# Designing a minibinder against a bacterial isomerase

The target is 2-hydroxychromene-2-carboxylate isomerase from Candidatus Schekmanbacteria, possibly a single domain of it: MKLQYYFSTTSPFCYYGNKRIFDMEKEFGIKWELKPYVIEQPADSSPPDPKELKHMTADIRRLAGYYKLELTFPKGPPKGSLHKECFFIANDAGKGKKYLIATNHAFWGKGIDISEINVLADIAKSIGLDEKEFREKSGDPSLKERLKKSTEEGNADGVFGVPTLIVGNELFWGQDRLELVRAELAKVFKK

Its site includes a helix bearing nonpolar and positively charged side chains, flanked by proline-rich loops. The starting binder, the first lead, has 63 residues in three helices: SLDRMHRLFASLRREYEARGATPEQRLALDIISLGLIMMIDAGVNNDDLFVRFIRDVAAEYLQ

Computed backbone of the complex, before any changes:
Amino acid sequence: MKLQYYFSTTSPFCYYGNKRIFDMEKEFGIKWELKPYVIEQPADSSPPDPKELKHMTADIRRLAGYYKLELTFPKGPPKGSLHKECFFIANDAGKGKKYLIATNHAFWGKGIDISEINVLADIAKSIGLDEKEFREKSGDPSLKERLKKSTEEGNADGVFGVPTLIVGNELFWGQDRLELVRAELAKVFKK
Amino acid sequence: SLDRMHRLFASLRREYEARGATPEQRLALDIISLGLIMMIDAGVNNDDLFVRFIRDVAAEYLQ
Repeated sequence: MKLQYYFSTTSPFCYYGNKRIFDMEKEFGIKWELKPYVIEQPADSSPPDPKELKHMTADIRRLAGYYKLELTFPKGPPKGSLHKECFFIANDAGKGKKYLIATNHAFWGKGIDISEINVLADIAKSIGLDEKEFREKSGDPSLKERLKKSTEEGNADGVFGVPTLIVGNELFWGQDRLELVRAELAKVFKK
Repeated sequence: SLDRMHRLFASLRREYEARGATPEQRLALDIISLGLIMMIDAGVNNDDLFVRFIRDVAAEYLQ
């Protein structure tokens, strides 16, 4: 049965949801398959309305307060996708959950620029990975192909945003749907 | 490449932070940051679009 968590290292809603998502592992005796996801480019896009962005900025701050999470607004998007690619190094070493939690916290909790290998290697060290080995593996071109494959698998399964949780054939999108994810797990595991 | 977007926004942020940005100016910088994050997370990869977005928000909300 599919038990999958599609995520992004830059999503504030993954940051808000992580504790509840991973608490379900302990509650139901399950393990989420962790899958990084990059939304594929639509052909045309308009910038969001600044009035809408102002509301969303306030809402992001309000949600951090509600979930009692540290928030330092990021100084912009990170450069490139190394922060998502390096997830695979951590996950191959059994530390994928810790890596996701730490990178989401670095970016949204502390407002740290997660673009560069030096920052990611410090995060890797903090979660118990060998820093030198992590740096060496970060240059592996297969990481980009693995990220592309994870995204393609998500698209084939109907993923269009993050966080997305898949329980069997049921897809749940958003950190504000986790109560429904829990109810589905309770139904499947008869809790 | 998104080099122009990154250089422009970094330069703009340094300018206002060095002056001691007002709460309204800090909010405007956060609006720009969120807009760029959201567009990139939605798969937009258009440096010219991002540069125009930065300039439009700055013209309206930064002095």

Every structure and outcome here is a computer prediction, not a measurement. All swaps are in the binder, and target residues are identified as such.

1. Glycine goes in place of Ile31, which touches target Leu53 and Lys54, and arginine in place of Ser33, which hydrogen-bonds to the backbone of target Pro74 and Gly76. How does this variant stack up against the current lead? Far behind in predicted binding. No reliable bound arrangement emerges. Glycine removes nonpolar surface and may loosen helix 2, while arginine may not fit so close to the target's backbone.

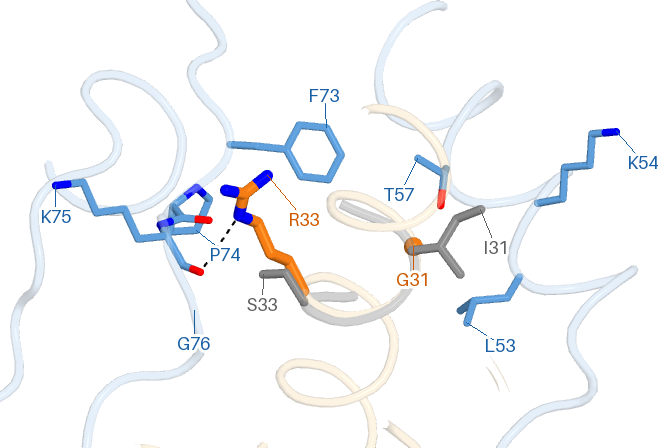
Arginine for Ser33 and glycine for Ile31 near target Leu53, Lys54, Pro74 and Gly76, with old side chains gray, new ones orange and target residues blue. In every panel, a dashed line is a polar contact in that particular model; the text goes by what most predictions agree on, which may be fewer bonds.

2. Does tryptophan in place of Leu49, which rests on target Pro47, with leucine in place of Tyr61, which rests on target Pro50, help binding or hurt it? Neither; the pair is predicted to be neutral. Trp49 covers target Pro47 and Pro48, while Leu61 makes no lasting contact. The gain and loss may cancel, or both may matter little.

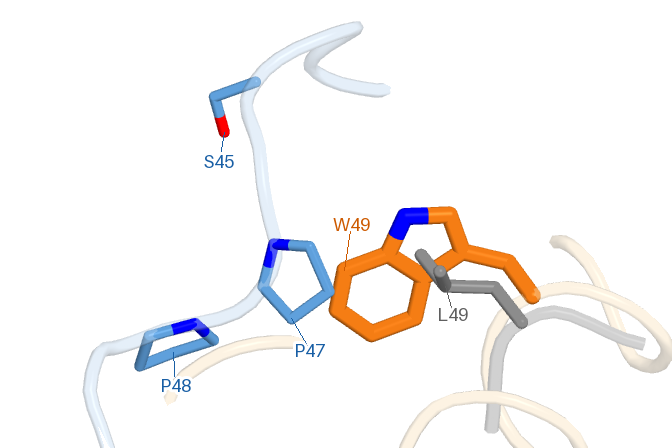
Tryptophan for Leu49 beside target Ser45, Pro47 and Pro48.

3. Ile37 nestles among target Pro74, Gly76, Pro77, Phe107 and Trp108, and Val44, in a loop, grazes target Ser45. Which way does affinity shift with glycine in place of Ile37 and glutamine in place of Val44? Downward, by prediction. Gly37 only brushes target Pro77. Gln44 hydrogen-bonds to the backbone of target Ala43 and Ser45, but exposed bonds probably cannot repay an emptied hydrophobic pocket.

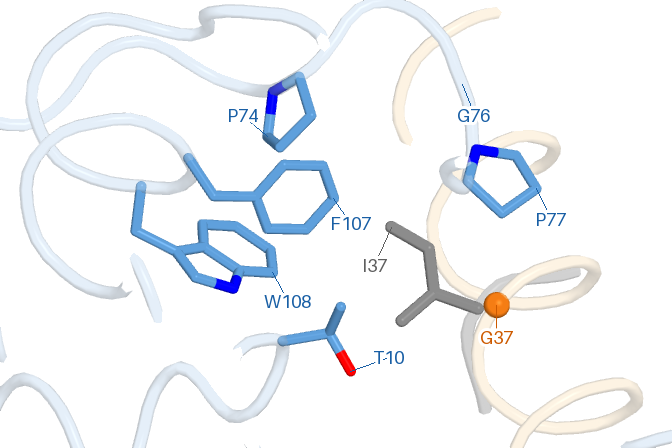
Glycine for Ile37 among target Pro74, Pro77, Phe107 and Trp108.

4. Would arginine in place of Ile37, in that same pocket, and valine in place of Ala42, which skims target Ile39 through Pro42, improve the current lead? No, a large predicted setback. The binder finds no convincing placement. Burying a charge among proline and aromatic rings is the likelier cause, though valine, an indifferent helix former, may contribute.

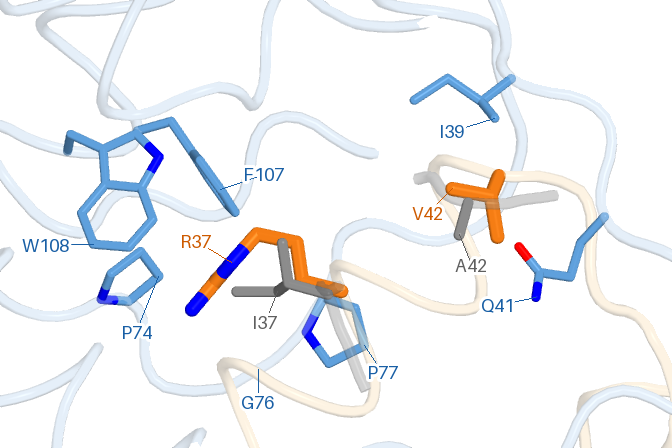
Arginine for Ile37 and valine for Ala42 near target Ile39, Gln41, Phe107 and Trp108.

5. Tryptophan goes in place of Phe53, which contacts target Pro47 and Leu53, and glutamate in place of Tyr61, beside target Pro50. How does the variant compare? Roughly level in modelled binding. Trp53 keeps the same partners, and Glu61 trades its proline contact for a salt bridge with target Lys54. This face of helix 3 seems accommodating.

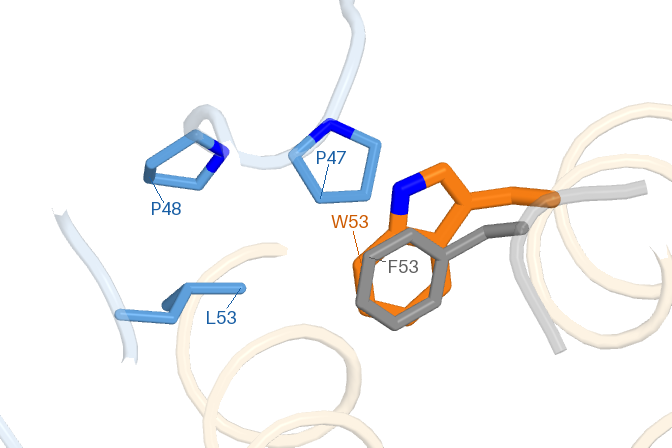
Tryptophan for Phe53 beside target Pro47, Pro48 and Leu53.

6. Phe9 lies against target Gly76, and Met38 against target Met56. Is leucine in place of Phe9, with valine in place of Met38, an asset or a liability? Neither, as predicted. Both smaller side chains touch only lightly, while the binder's Arg13, Glu17 and Ser33 form new polar links to target Lys75. These may compensate, or the original contacts may contribute little.

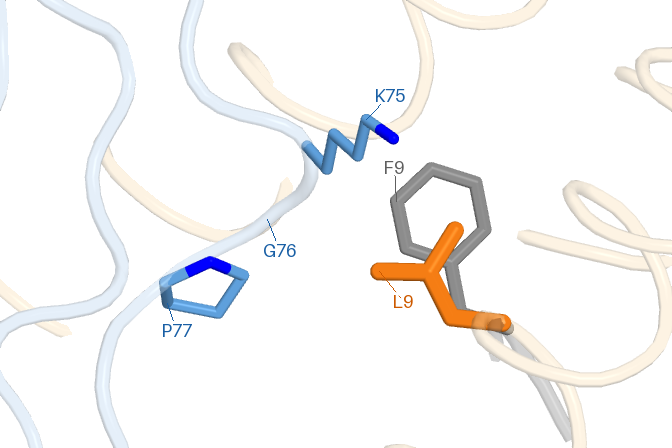
Leucine for Phe9 near target Lys75, Gly76 and Pro77.

7. Val44 grazes target Ser45, and Val57 grazes target Pro50. Where does affinity go with isoleucine in place of Val44 and alanine in place of Val57? It is expected to stay about the same. Ile44 settles against target Ser45, while Ala57 falls out of reach. Small nonpolar adjustments at the rim probably bury too little surface to matter.

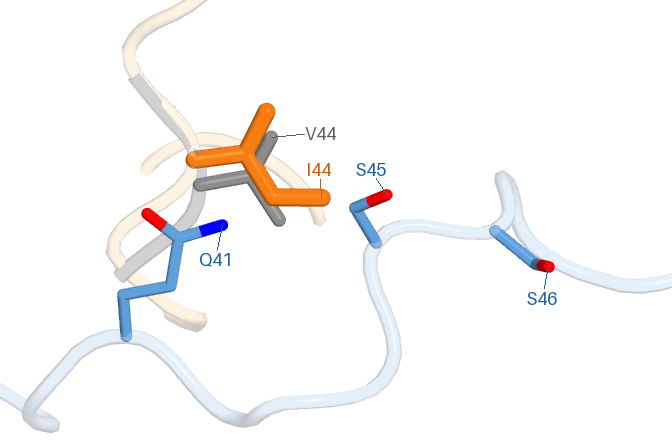
Isoleucine for Val44 near target Gln41, Ser45 and Ser46.

8. Met5 touches target Pro77, and Asp30 forms a salt bridge with target Arg61 while leaning on target Phe73. Would leucine in place of Met5 and serine in place of Asp30 make a better lead? No, the prediction is a setback. Leu5 loses its contact. Ser30 keeps both partners but offers the arginine only an uncharged hydrogen bond, usually a weaker attraction. Either loss could be responsible.

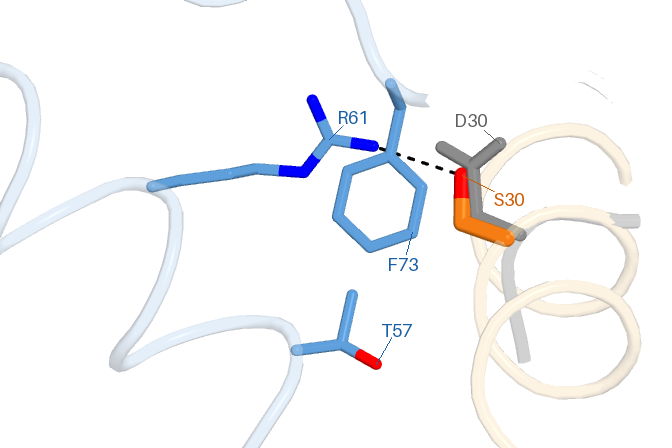
Serine for Asp30 beside target Thr57, Arg61 and Phe73.

9. Proline goes in place of Asp30, the partner of target Arg61, and phenylalanine in place of Leu34, which sits among target Leu53, Met56, Thr57, Ile60 and Phe73. Where does this variant stand against the current lead? Behind it in computed binding. Phe34 reaches target Trp108 but leaves Thr57. Pro30 gives up the salt bridge and, lacking an amide hydrogen, may strain helix 2, which could mask any benefit from the larger ring.

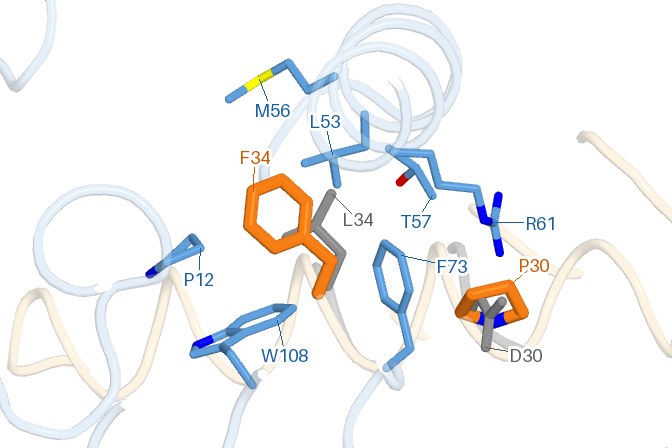
Phenylalanine for Leu34 and proline for Asp30 near target Leu53, Arg61, Phe73 and Trp108.

10. Leu27 leans on target Lys54, and the loop residue Gly43 skims target Ile39, Glu40 and Gln41. Do aspartate in place of Leu27 and serine in place of Gly43 help or hinder? They improve predicted binding, and this variant becomes the current lead. Asp27 forms salt bridges with target Lys54 and Arg61. Ser43 hydrogen-bonds to the backbone of target Ile39 and touches Glu40, while the binder's Ala42 closes against target Gln41. Matched charge and a better-anchored loop plausibly both help.

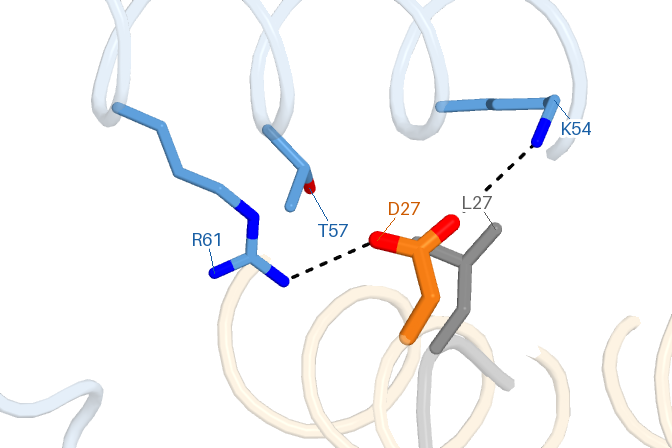
Aspartate for Leu27 beside target Lys54, Thr57 and Arg61.

11. Asp30 still pairs with target Arg61, and Leu36 rests on target Pro77. In which direction do serine in place of Asp30 and arginine in place of Leu36 move affinity? Sharply downward in the prediction. No dependable complex forms. Ser30 allowed docking in variant 8, on the earlier lead, so suspicion falls on Arg36, or the combination: it puts a charge where leucine covered a proline ring.

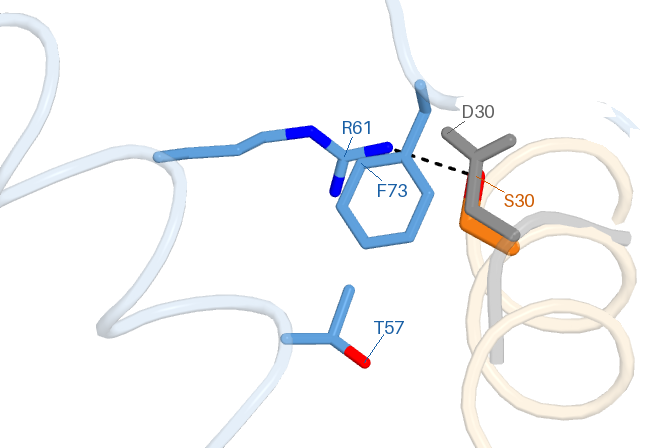
Serine for Asp30 near target Thr57, Arg61 and Phe73.

12. Would the current lead gain from glutamate in place of Asp30, facing target Arg61 and Phe73, and aspartate in place of Ala42, against target Ile39 and Gln41? No, it is predicted to lose ground. Both new residues keep their predecessors' contacts, yet the binder's Asp27 loses its salt bridges. The longer glutamate may disturb that charge network, or Asp42 may be unwelcome near target Glu40.

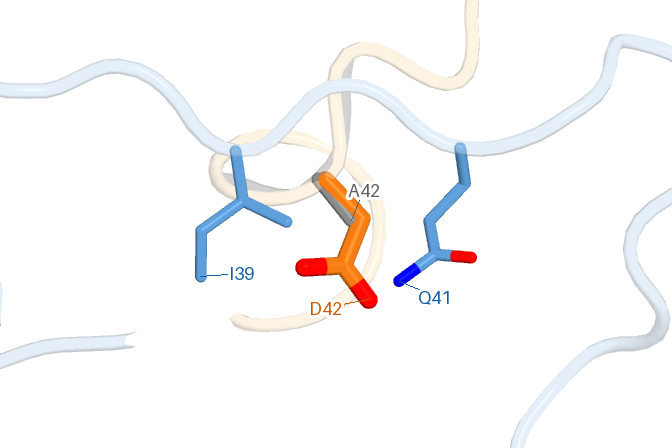
Aspartate for Ala42 beside target Ile39 and Gln41.

13. Valine goes in place of Ser33, bonded to the backbone of target Pro74 and Gly76, and in place of Ala42, which shares a backbone hydrogen bond with target Gln41. How does this variant measure up? It trails the current lead in predicted binding. Val33 touches target Gly76 but has no hydroxyl to donate, and Val42 loses the backbone bond. The binder's Leu34 and Ile37 also shed contacts, suggesting that the branched side chains unseat helix 2 a little.

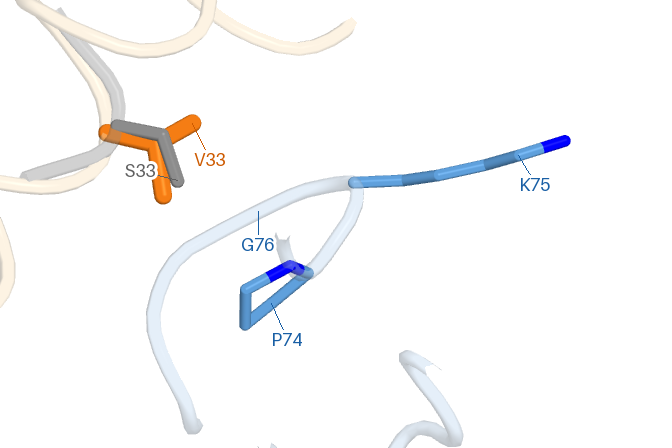
Valine for Ser33 beside target Pro74, Lys75 and Gly76.

14. Ile40 touches target Pro77, and Val57 now touches target Pro50. Is valine in place of Ile40, with threonine in place of Val57, a help or a liability? A help to modelled binding, making this the current lead. Val40 still meets target Pro77, while the binder's Thr57 has no persistent partner. The contacts do not explain the gain.

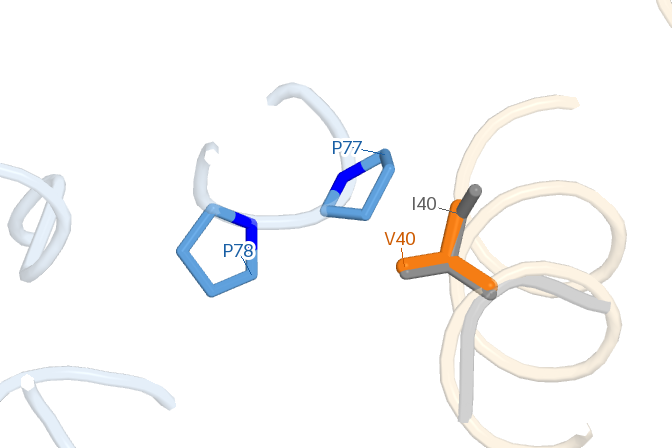
Valine for Ile40 near target Pro77 and Pro78.

15. Met38 lies against target Pro48 and Met56, while Glu60 has no regular partner. Which way do glutamine in place of Met38 and arginine in place of Glu60 push affinity? Neither way; it is predicted to hold about steady. Gln38 brushes target Pro48, Leu53 and Met56, and Arg60 brushes target Pro50 and Lys51. As in variant 6, close packing at position 38 appears dispensable, although the other swap could hide a cost.

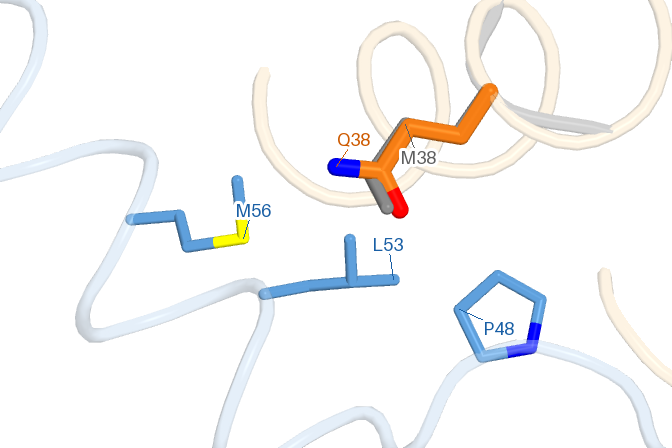
Glutamine for Met38 near target Pro48, Leu53 and Met56.

16. Neither Phe50 nor Glu60 keeps in contact with the target. Would methionine in place of Phe50 and arginine in place of Glu60 advance the design? Yes, a predicted improvement, and it becomes the current lead. Met50 stays clear of the target and Arg60 only grazes target Pro50, but the binder's Val44 and Asn46 now engage target Ala43. The effect may be indirect, through the binder's own packing. Variant 15 also had Arg60, which hints at Met50 without isolating it.

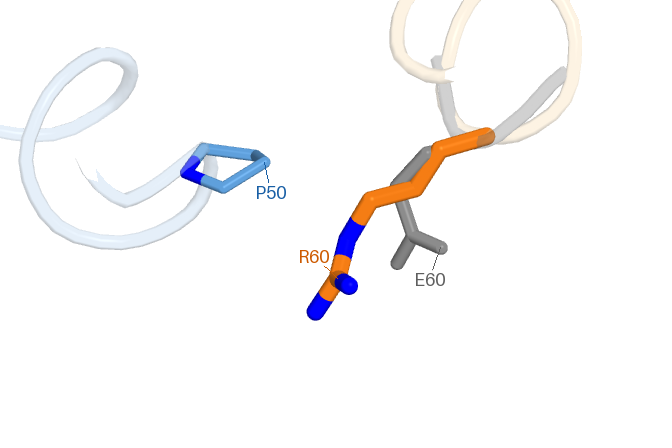
Arginine for Glu60 near target Pro50.

17. Leucine goes in place of Ile31, which contacts target Leu53, Lys54 and Thr57, and alanine in place of Met39, which spans target Pro47 and Pro48. How does the variant fare against the current lead? Behind it in expected binding. Leu31 exchanges target Thr57 for Pro50, and Ala39 reaches only Pro47. The binder's Asp27 loses target Lys54, and the links to target Ala43 vanish, so altered packing may shift the whole fit.

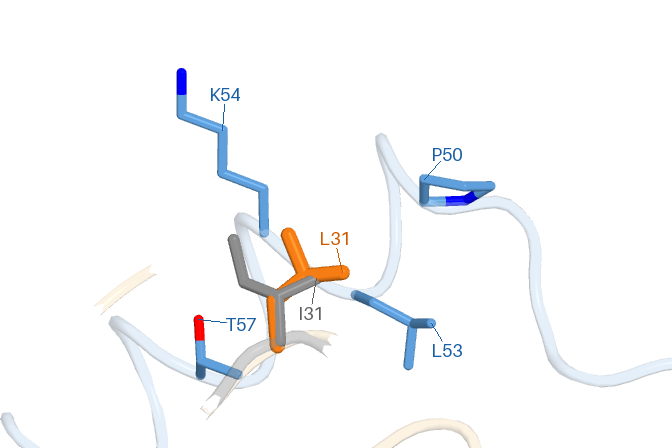
Leucine for Ile31 beside target Pro50, Leu53, Lys54 and Thr57.

18. Does glutamate in place of Met5, on target Pro77, with arginine in place of Leu34, in the hollow lined by target Leu53, Met56, Thr57, Ile60 and Phe73, strengthen binding or weaken it? It greatly weakens predicted binding. Glu5 loses touch, and the binder's His6 and Phe9 lose contacts with the same target loop. Arg34 leaves target Met56 and Thr57 and holds a charge among nonpolar side chains, probably the larger penalty.

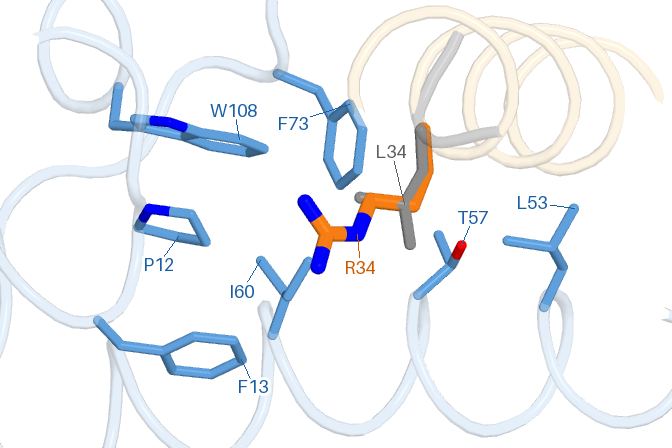
Arginine for Leu34 among target Leu53, Thr57, Ile60 and Phe73.

The best design is variant 16, far ahead of the start in predicted binding and with a confidently modelled interface. It carries Asp27, Val40, Ser43, Met50, Thr57 and Arg60, and its sequence is: SLDRMHRLFASLRREYEARGATPEQRDALDIISLGLIMMVDASVNNDDLMVRFIRDTAARYLQ

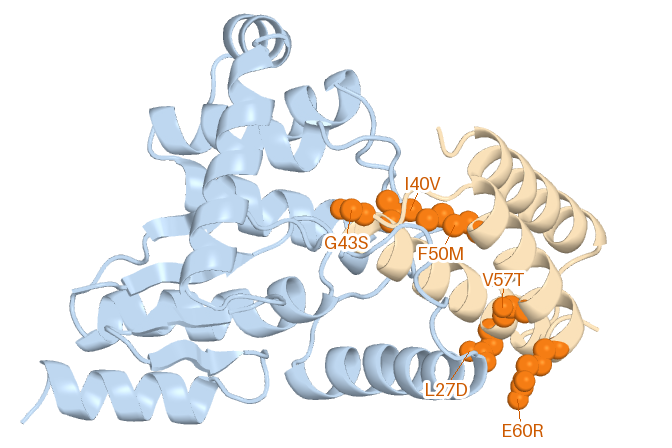
The final complex, with the target pale blue, the binder pale orange and side chains that differ from the start as orange spheres.

Because the swaps come in pairs, lessons about single positions are inferences. The predictions favor an interface carried by helix 2, with nonpolar Leu34 against target Leu53, Met56, Ile60 and Phe73, and Ile37 against target Pro74, Pro77, Phe107 and Trp108. Hydrophobic side chains at binder positions 31, 36, 39 and 40 surround them. Short acidic residues at 27 and 30 suit target Lys54 and Arg61, and small hydrogen-bonding serines at 33 and 43 suit the exposed backbone of the target's loops, with alanine kept at 42. Position 38 and much of helix 3 appear more forgiving.

The predictions argue against arginine at 33, 34, 36 or 37, glycine or proline within helix 2's binding face, and giving up the aspartate at 30 or the hydroxyl at 33.